The target was a Spo0E-like sporulation regulatory protein from Oceanobacillus, possibly just one domain of it. The site lay on its helices, where charged and polar side chains mingle with aliphatic ones and cysteines.

Target sequence: MTDIIARFEIEKQCYIDCHLRGISAIHRGDYQEMDLCLKDARKSLIAMQNLEIEYKLHKEIKDLAQCATTGIVLQNIVDSIEQNHQQFMRSRI

Starting nanobody: EVQLQASGGGLVQPGGSLRLSCAASGIFFASFKVSWYRQAPGKQREVVATIITPLSVEYQDSVEGRFTISRDMAKNTVYLQMNSLKPEDTAVYFCNARNPRYHSLQYWGQGTQVTVSS

Predicted starting complex, target first:
Amino acid sequence: MTDIIARFEIEKQCYIDCHLRGISAIHRGDYQEMDLCLKDARKSLIAMQNLEIEYKLHKEIKDLAQCATTGIVLQNIVDSIEQNHQQFMRSRI
Amino acid sequence: EVQLQASGGGLVQPGGSLRLSCAASGIFFASFKVSWYRQAPGKQREVVATIITPLSVEYQDSVEGRFTISRDMAKNTVYLQMNSLKPEDTAVYFCNARNPRYHSLQYWGQGTQVTVSS
Repeated sequence: MTDIIARFEIEKQCYIDCHLRGISAIHRGDYQEMDLCLKDARKSLIAMQNLEIEYKLHKEIKDLAQCATTGIVLQNIVDSIEQNHQQFMRSRI
Repeated sequence: EVQLQASGGGLVQPGGSLRLSCAASGIFFASFKVSWYRQAPGKQREVVATIITPLSVEYQDSVEGRFTISRDMAKNTVYLQMNSLKPEDTAVYFCNARNPRYHSLQYWGQGTQVTVSS
């Protein structure tokens, strides 16, 4: 989780730096450098999108694990209540 | 703005030692491949040492065993420890930071003069 967040922040900084470098390149008339900056910026954007997907999937798996644990505890409580009820019903006779 | 500040040059006698420093602002050095280059008068700029990770360090054959490149993460600084200096090490030394994934992200420091003479 925190590793994914740290990697995203580094990638976001790279994305920003690529655009800043590209702006400097166009002001200097270096269109070859500008083209490289745009290619790198696109590569960084794709990386950020993939990290966002990775983060959402990781969080979804964690949430499902917690939900499954809660469901197991609740089912055990329901089973215990039902067992006690059936014992109560038998003892009335 | 990104700035690389190289320092630590000077005049030393053969066999002496110097430590060059390259401090960065505006970028986080840990994400970059950092190299020291040198350029002697009338010669092409050549790579001397490169650090990518603490375990991935490369040296030019002529300086291996005498020079050591290292990184201080807390100070965002890369060092070049130069021992057993020879007159042929005389040059202007430059630090360079290049992102290994994004080649457009490359930065140069100002040079620092190293002179080795009797």

All structures and outcomes here were predicted by a model, and none was measured. Numbering runs sequentially along each chain, not by an antibody scheme. Every substitution was in the nanobody, whose starting form had no reliable pose on the target.

## Step 1: positions 104 and 105

In CDR3, serine 104 went to aspartate and leucine 105 to valine, neither having established contacts. The model suggested that this variant should bind less avidly than the starting design. It too lacked a settled pose, so contacts offered no explanation.

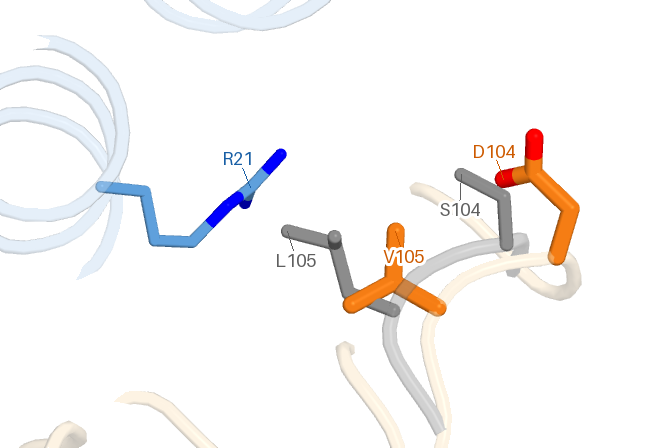
Serine 104 to aspartate and leucine 105 to valine near target Arg21, with old side chains gray, new ones orange and target residues blue. Each close-up shows one of several predicted models, with close polar atoms joined by dashes; only those that persist from model to model count as bonds in the text.

## Step 2: positions 32 and 104

Again from the undocked start, phenylalanine 32 in CDR1 went to tyrosine and serine 104 to arginine. The pair probably tightened predicted binding, and the variant became the current lead. A pose emerged, with Tyr32 packing against and hydrogen-bonding to target Asp17. Arg104 lay on target Leu36 and formed a salt bridge with Asp40, despite the like charge of Arg21 nearby. Both new side chains plausibly suited these carboxylates, though their contributions could not be separated.

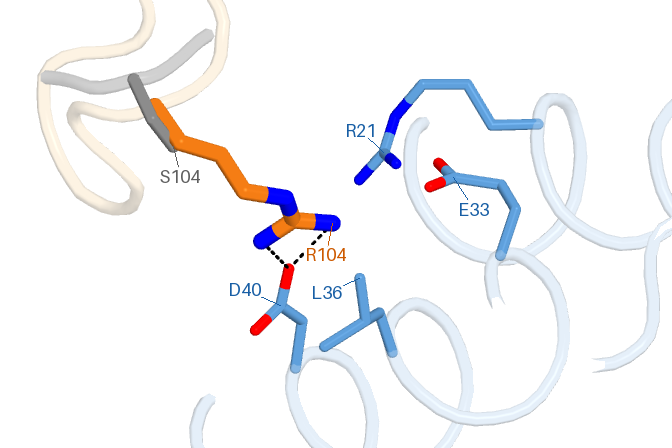
Serine 104 to arginine, with target Arg21, Glu33, Leu36 and Asp40.

## Step 3: position 105

Leucine 105, which rested against target Arg21, went to tyrosine. The computed outcome was a loss of binding relative to the current lead. The pose became uncertain, perhaps because a rigid ring fitted poorly where leucine had sat.

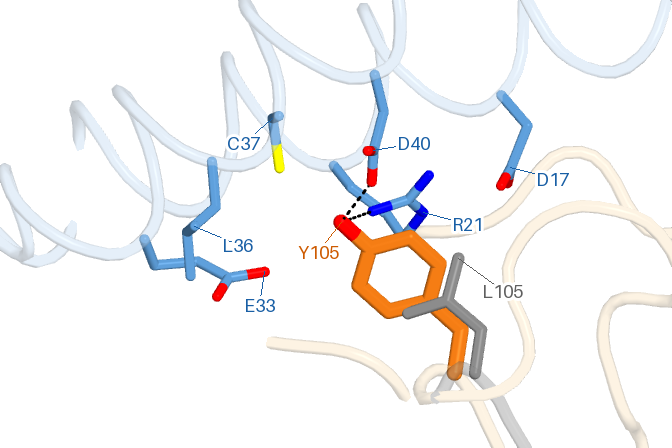
Leucine 105 to tyrosine, with target Asp17, Arg21 and Glu33.

## Step 4: positions 99 and 102

In CDR3, asparagine 99 went to histidine and tyrosine 102 to phenylalanine. Asn99 had grazed target Cys14 and Asp17. Tyr102 had packed against target Cys14 and Asp40, hydrogen-bonding to Ser44 and to the backbone of Asp40 and Ser44. Predicted binding was sharply reduced, with no dependable pose. Either the bulkier histidine or the missing hydroxyl could have been responsible.

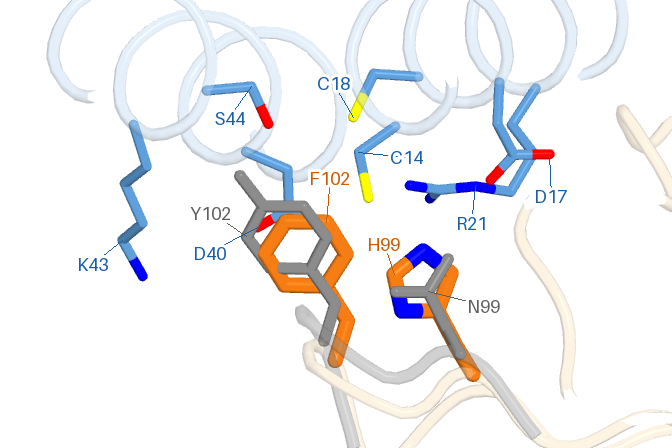
Asparagine 99 to histidine and tyrosine 102 to phenylalanine, with target Cys14, Asp17, Asp40 and Ser44.

## Step 5: positions 26 and 32

In CDR1, glycine 26, which brushed target Leu20 and Arg21, went to tyrosine, and tyrosine 32, the partner of target Asp17, to asparagine. Modelled binding was essentially unchanged, and the lead stood. Tyr26 packed on target Leu20, Asn32 hydrogen-bonded to target Gln13, and binder Asn99 picked up a bond to Asp17. Binder Ile27 and Phe28 lost contacts, so gains and losses may have cancelled.

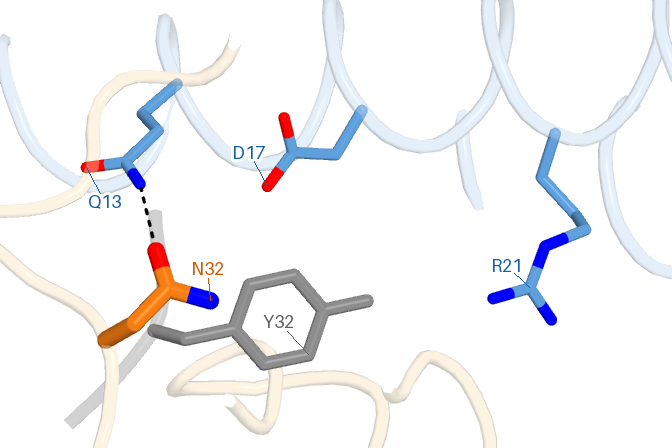
Tyrosine 32 to asparagine, with target Gln13, Asp17 and Arg21.

## Step 6: position 102

Tyrosine 102, with its hydrogen bonds to target Asp40 and Ser44, went to phenylalanine alone. The variant was expected to bind about as avidly as the current lead and was not kept. Phe102 gave up those bonds but packed against target Asp40 and Lys43. The hydroxyl thus seemed dispensable here, implicating His99 in step 4.

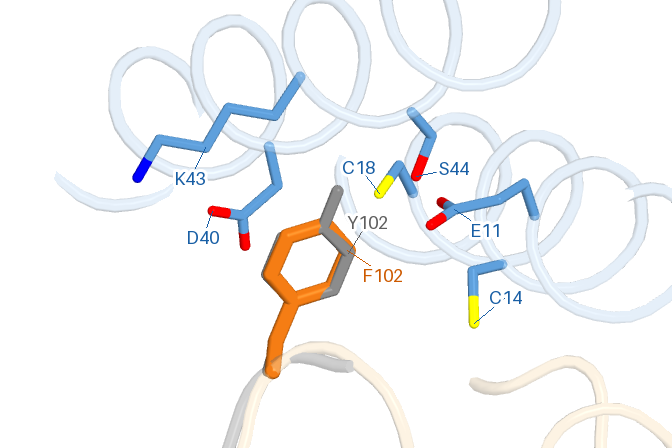
Tyrosine 102 to phenylalanine, with target Cys14, Asp40, Lys43 and Ser44.

## Step 7: position 104

Arginine 104, which lay on target Leu36 and paired with Asp40, went to leucine. This probably left the binder much weaker, by the model's estimate. No clear pose survived, suggesting that hydrophobic packing could not replace a long, positive side chain beside this acidic patch.

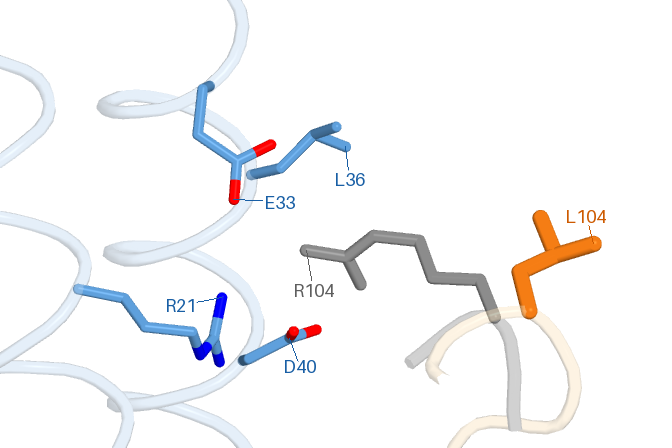
Arginine 104 to leucine, laid onto the earlier pose, with target Glu33, Leu36 and Asp40.

## Step 8: positions 102 and 105

Tyrosine 102, seated against target Cys14 and Asp40, went to alanine, and leucine 105, against target Arg21, to phenylalanine. The predicted outcome was a large loss of binding, without a credible pose. Removing the ring at 102 and adding one at 105 may both have hurt.

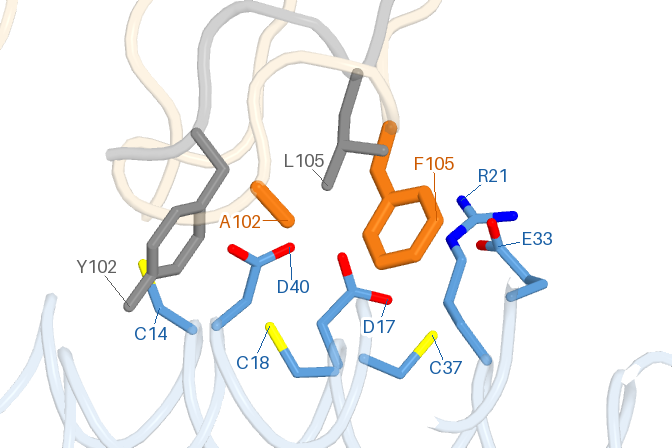
Tyrosine 102 to alanine and leucine 105 to phenylalanine, with target Cys14, Arg21 and Asp40.

## Step 9: positions 99 and 102

Asparagine 99, lightly touching target Cys14 and Asp17, went to glycine, and tyrosine 102, spanning target Cys14, Asp40 and Ser44, to arginine. Computed binding fell steeply, and docking became unreliable. Glycine may have loosened the loop, or arginine may have been a poor stand-in for the ring.

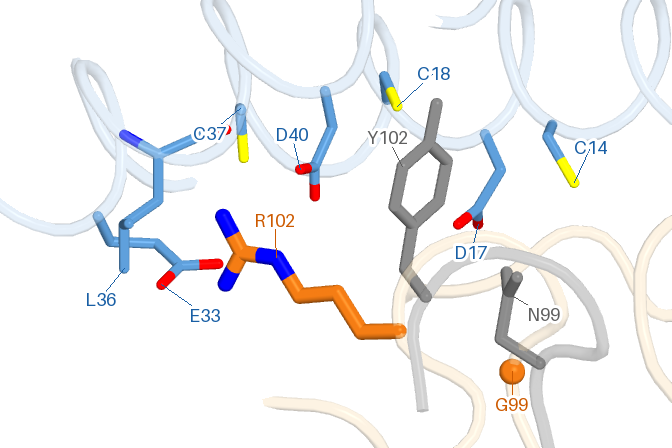
Asparagine 99 to glycine and tyrosine 102 to arginine, laid onto the earlier pose, with target Cys14, Asp17 and Asp40.

## Step 10: position 27

Isoleucine 27 in CDR1, packed against target Arg21, went to lysine. Predicted binding was greatly improved, and this became the current lead, retaining Tyr32 and Arg104. Lys27 packed on target Leu20, while the binder's framework Glu1 gained a salt bridge with target Arg21 and a hydrogen bond to Ser24. Binder Phe28 let go of target Ile16 and Asp17. Lysine made no salt bridge itself, so the benefit was likely indirect, perhaps from leaving Arg21 open to Glu1.

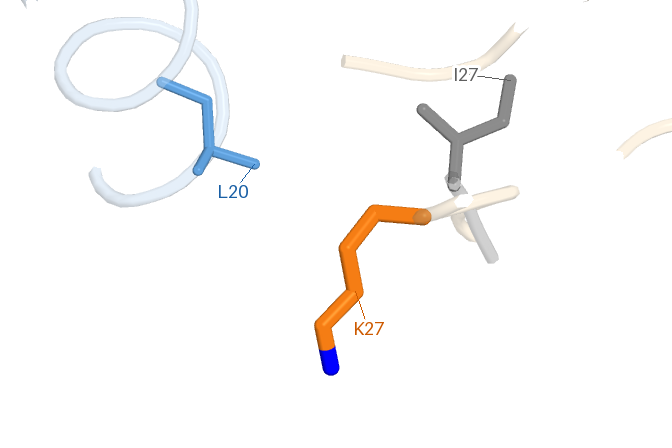
Isoleucine 27 to lysine beside target Leu20, with the old binder laid onto the new pose.

## Step 11: positions 29 and 102

Phenylalanine 29 in CDR1 went to tyrosine and tyrosine 102 to asparagine. Phe29 had covered target Gln13, Ile16, Asp17 and Leu20, while Tyr102 now packed against target Cys14, Cys18, Asp40 and Lys43. The variant was expected to bind far less avidly than the current lead. It had no trustworthy pose, possibly because two broad aromatic contacts were disturbed at once.

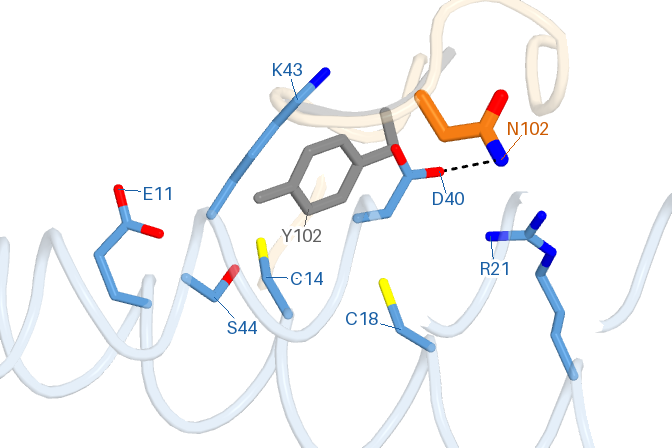
Tyrosine 102 to asparagine, with target Cys14, Cys18, Asp40 and Lys43.

## Step 12: position 31

Serine 31 in CDR1 went to glutamine. It had packed on target Ile10 and hydrogen-bonded to Gln13 through both side chain and backbone. The substitution probably left modelled binding much looser. Gln31 only skimmed target Ile10 and Cys14, and binder Glu1 lost target Arg21 and Ser24. The longer side chain seemed to have pushed the binder out of register.

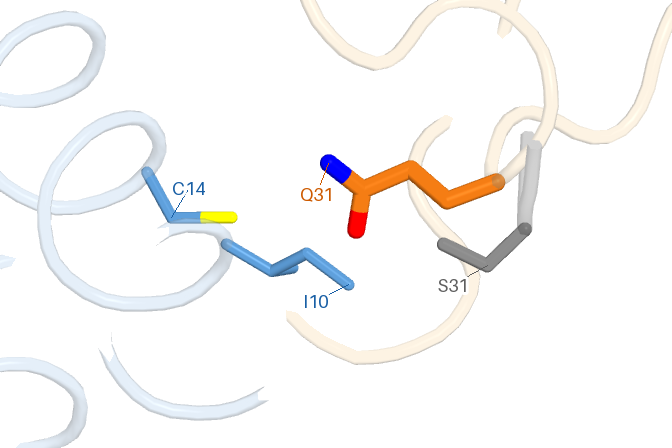
Serine 31 to glutamine near target Ile10 and Cys14, with the old binder laid onto the new pose.

## Step 13: positions 32 and 100

Tyrosine 32, bonded to target Asp17, went to methionine, and proline 100 in CDR3, resting on target Cys14, to glycine. The outcome was a severe predicted loss of binding, with the pose unresolved. Methionine could not supply the hydrogen bond, and glycine may have made the loop too flexible.

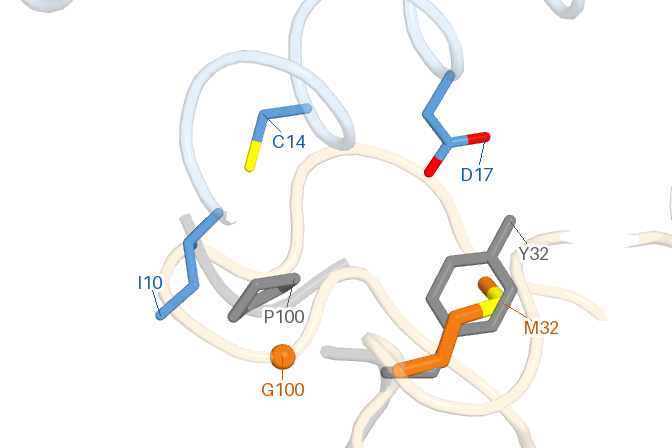
Tyrosine 32 to methionine and proline 100 to glycine, laid onto the earlier pose, with target Cys14 and Asp17.

## Step 14: positions 102 and 104

Tyrosine 102, against the target's Cys14 and Cys18, went to lysine, and arginine 104, now bridging target Glu33 and Asp40, to methionine. Expected binding was heavily reduced, and no firm pose remained. A positive charge at 102 apparently could not compensate for losing both the ring and the arginine.

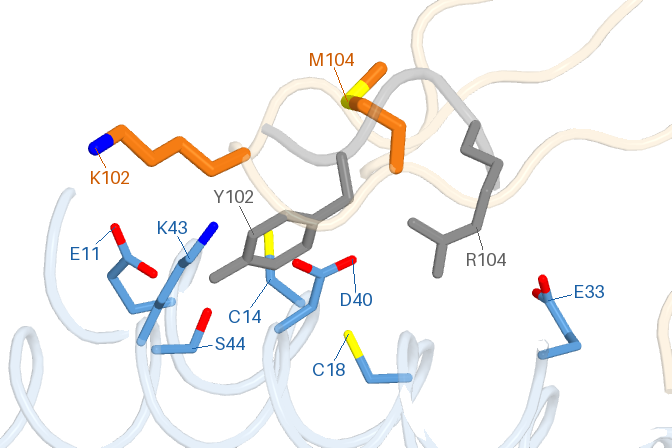
Tyrosine 102 to lysine and arginine 104 to methionine, laid onto the earlier pose, with target Cys14, Glu33 and Asp40.

## Step 15: positions 29 and 105

Phenylalanine 29, spread from target Gln13 to Leu20, went to tyrosine, and leucine 105, now touching target Asp17, Cys18 and Arg21, to valine. In predicted binding, the variant was badly impaired. Tyr29 held no consistent contact, Val105 reached only Arg21, and binder Glu1 and Lys27 lost their hold on target Arg21 and Leu20, respectively. The added hydroxyl, the shortened side chain or both may have spoiled the fit.

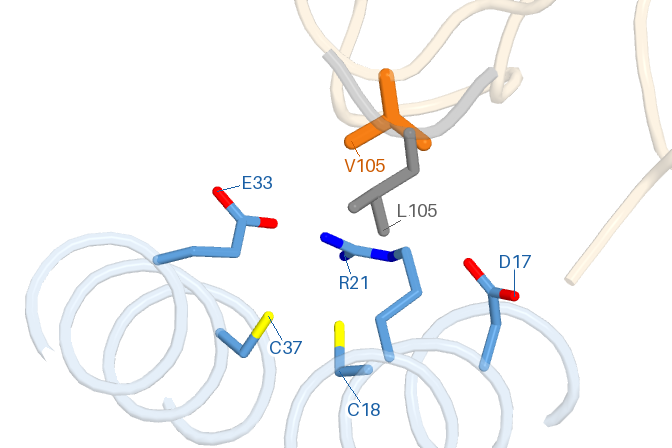
Leucine 105 to valine, with target Asp17, Cys18 and Arg21.

## Step 16: positions 31 and 99

Serine 31, bonded to target Gln13, went to threonine, and asparagine 99, now bonded to target Asp17, to serine. The model indicated much less avid binding than for the current lead, and no secure pose. Threonine's methyl may have crowded position 31, or serine may have fallen short of Asp17.

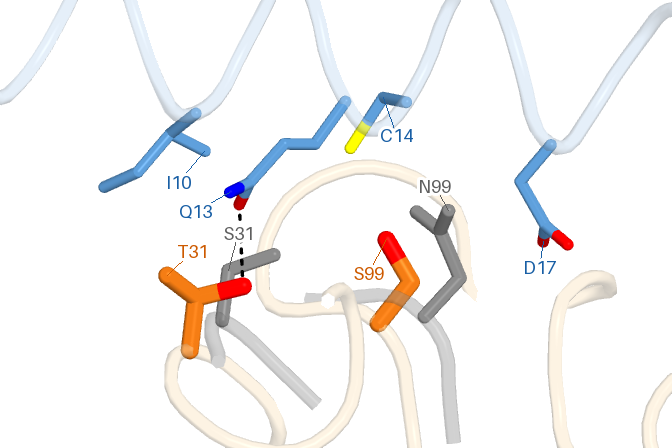
Serine 31 to threonine and asparagine 99 to serine, with target Ile10, Gln13 and Asp17.

## Step 17: positions 100 and 102

Proline 100, on target Cys14, went to serine, and tyrosine 102, still hydrogen-bonded to target Asp40 and Ser44, to phenylalanine. Together they probably left binding far weaker, as computed. Ser100 made only glancing contact with target Ile10 and Cys14, Phe102 kept the packing without the hydrogen bonds, and binder Leu105 lost target Asp17. Step 6 made the lost proline the likelier cause, although that comparison used an earlier lead.

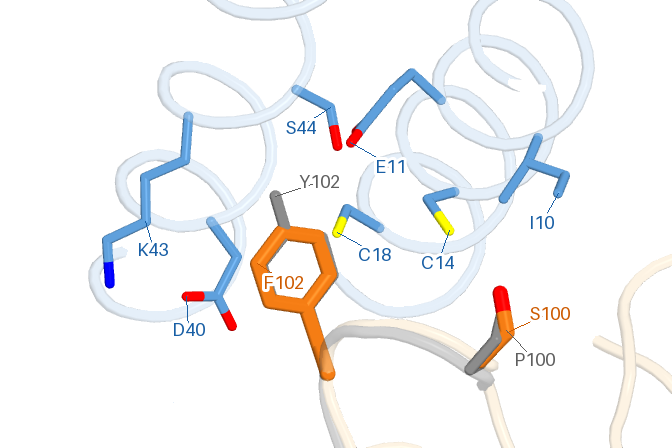
Proline 100 to serine and tyrosine 102 to phenylalanine, with target Ile10, Cys14, Asp40 and Ser44.

## What the target wants

The best design came from step 10 and carried Lys27, Tyr32 and Arg104. It was predicted to bind far better than the start, with a moderately confident interface.

Final nanobody: EVQLQASGGGLVQPGGSLRLSCAASGKFFASYKVSWYRQAPGKQREVVATIITPLSVEYQDSVEGRFTISRDMAKNTVYLQMNSLKPEDTAVYFCNARNPRYHRLQYWGQGTQVTVSS

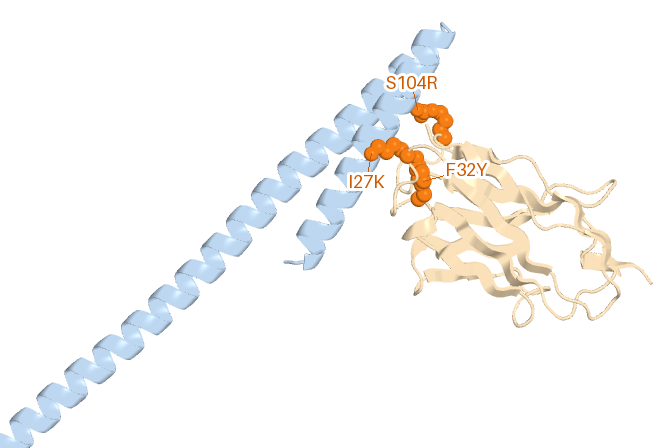
The final complex, with the target pale blue, the binder pale orange and side chains that differ from the start as orange spheres.

The predictions favored a binder that met the target's carboxylates with positive charges and hydrogen-bond donors. Binder Arg104 paired with target Glu33 and Asp40, and binder Arg101, never varied, with target Glu11. Binder Tyr32, Asn99 and Tyr107 converged on target Asp17. At the edge, lysine was preferred to isoleucine at binder position 27, with binder Glu1 engaging target Arg21.

Packing appeared to need an aromatic ring at 102, whose hydroxyl was optional in the one isolated comparison, and leucine at 105, along with a small serine at 31. Phe29 and Pro100 also looked worth keeping, though they were changed only in pairs. The predictions argued against an uncharged residue at 104, a ring at 105 and extra bulk at 31, and, less directly, against replacing Asn99 or removing the ring at 102.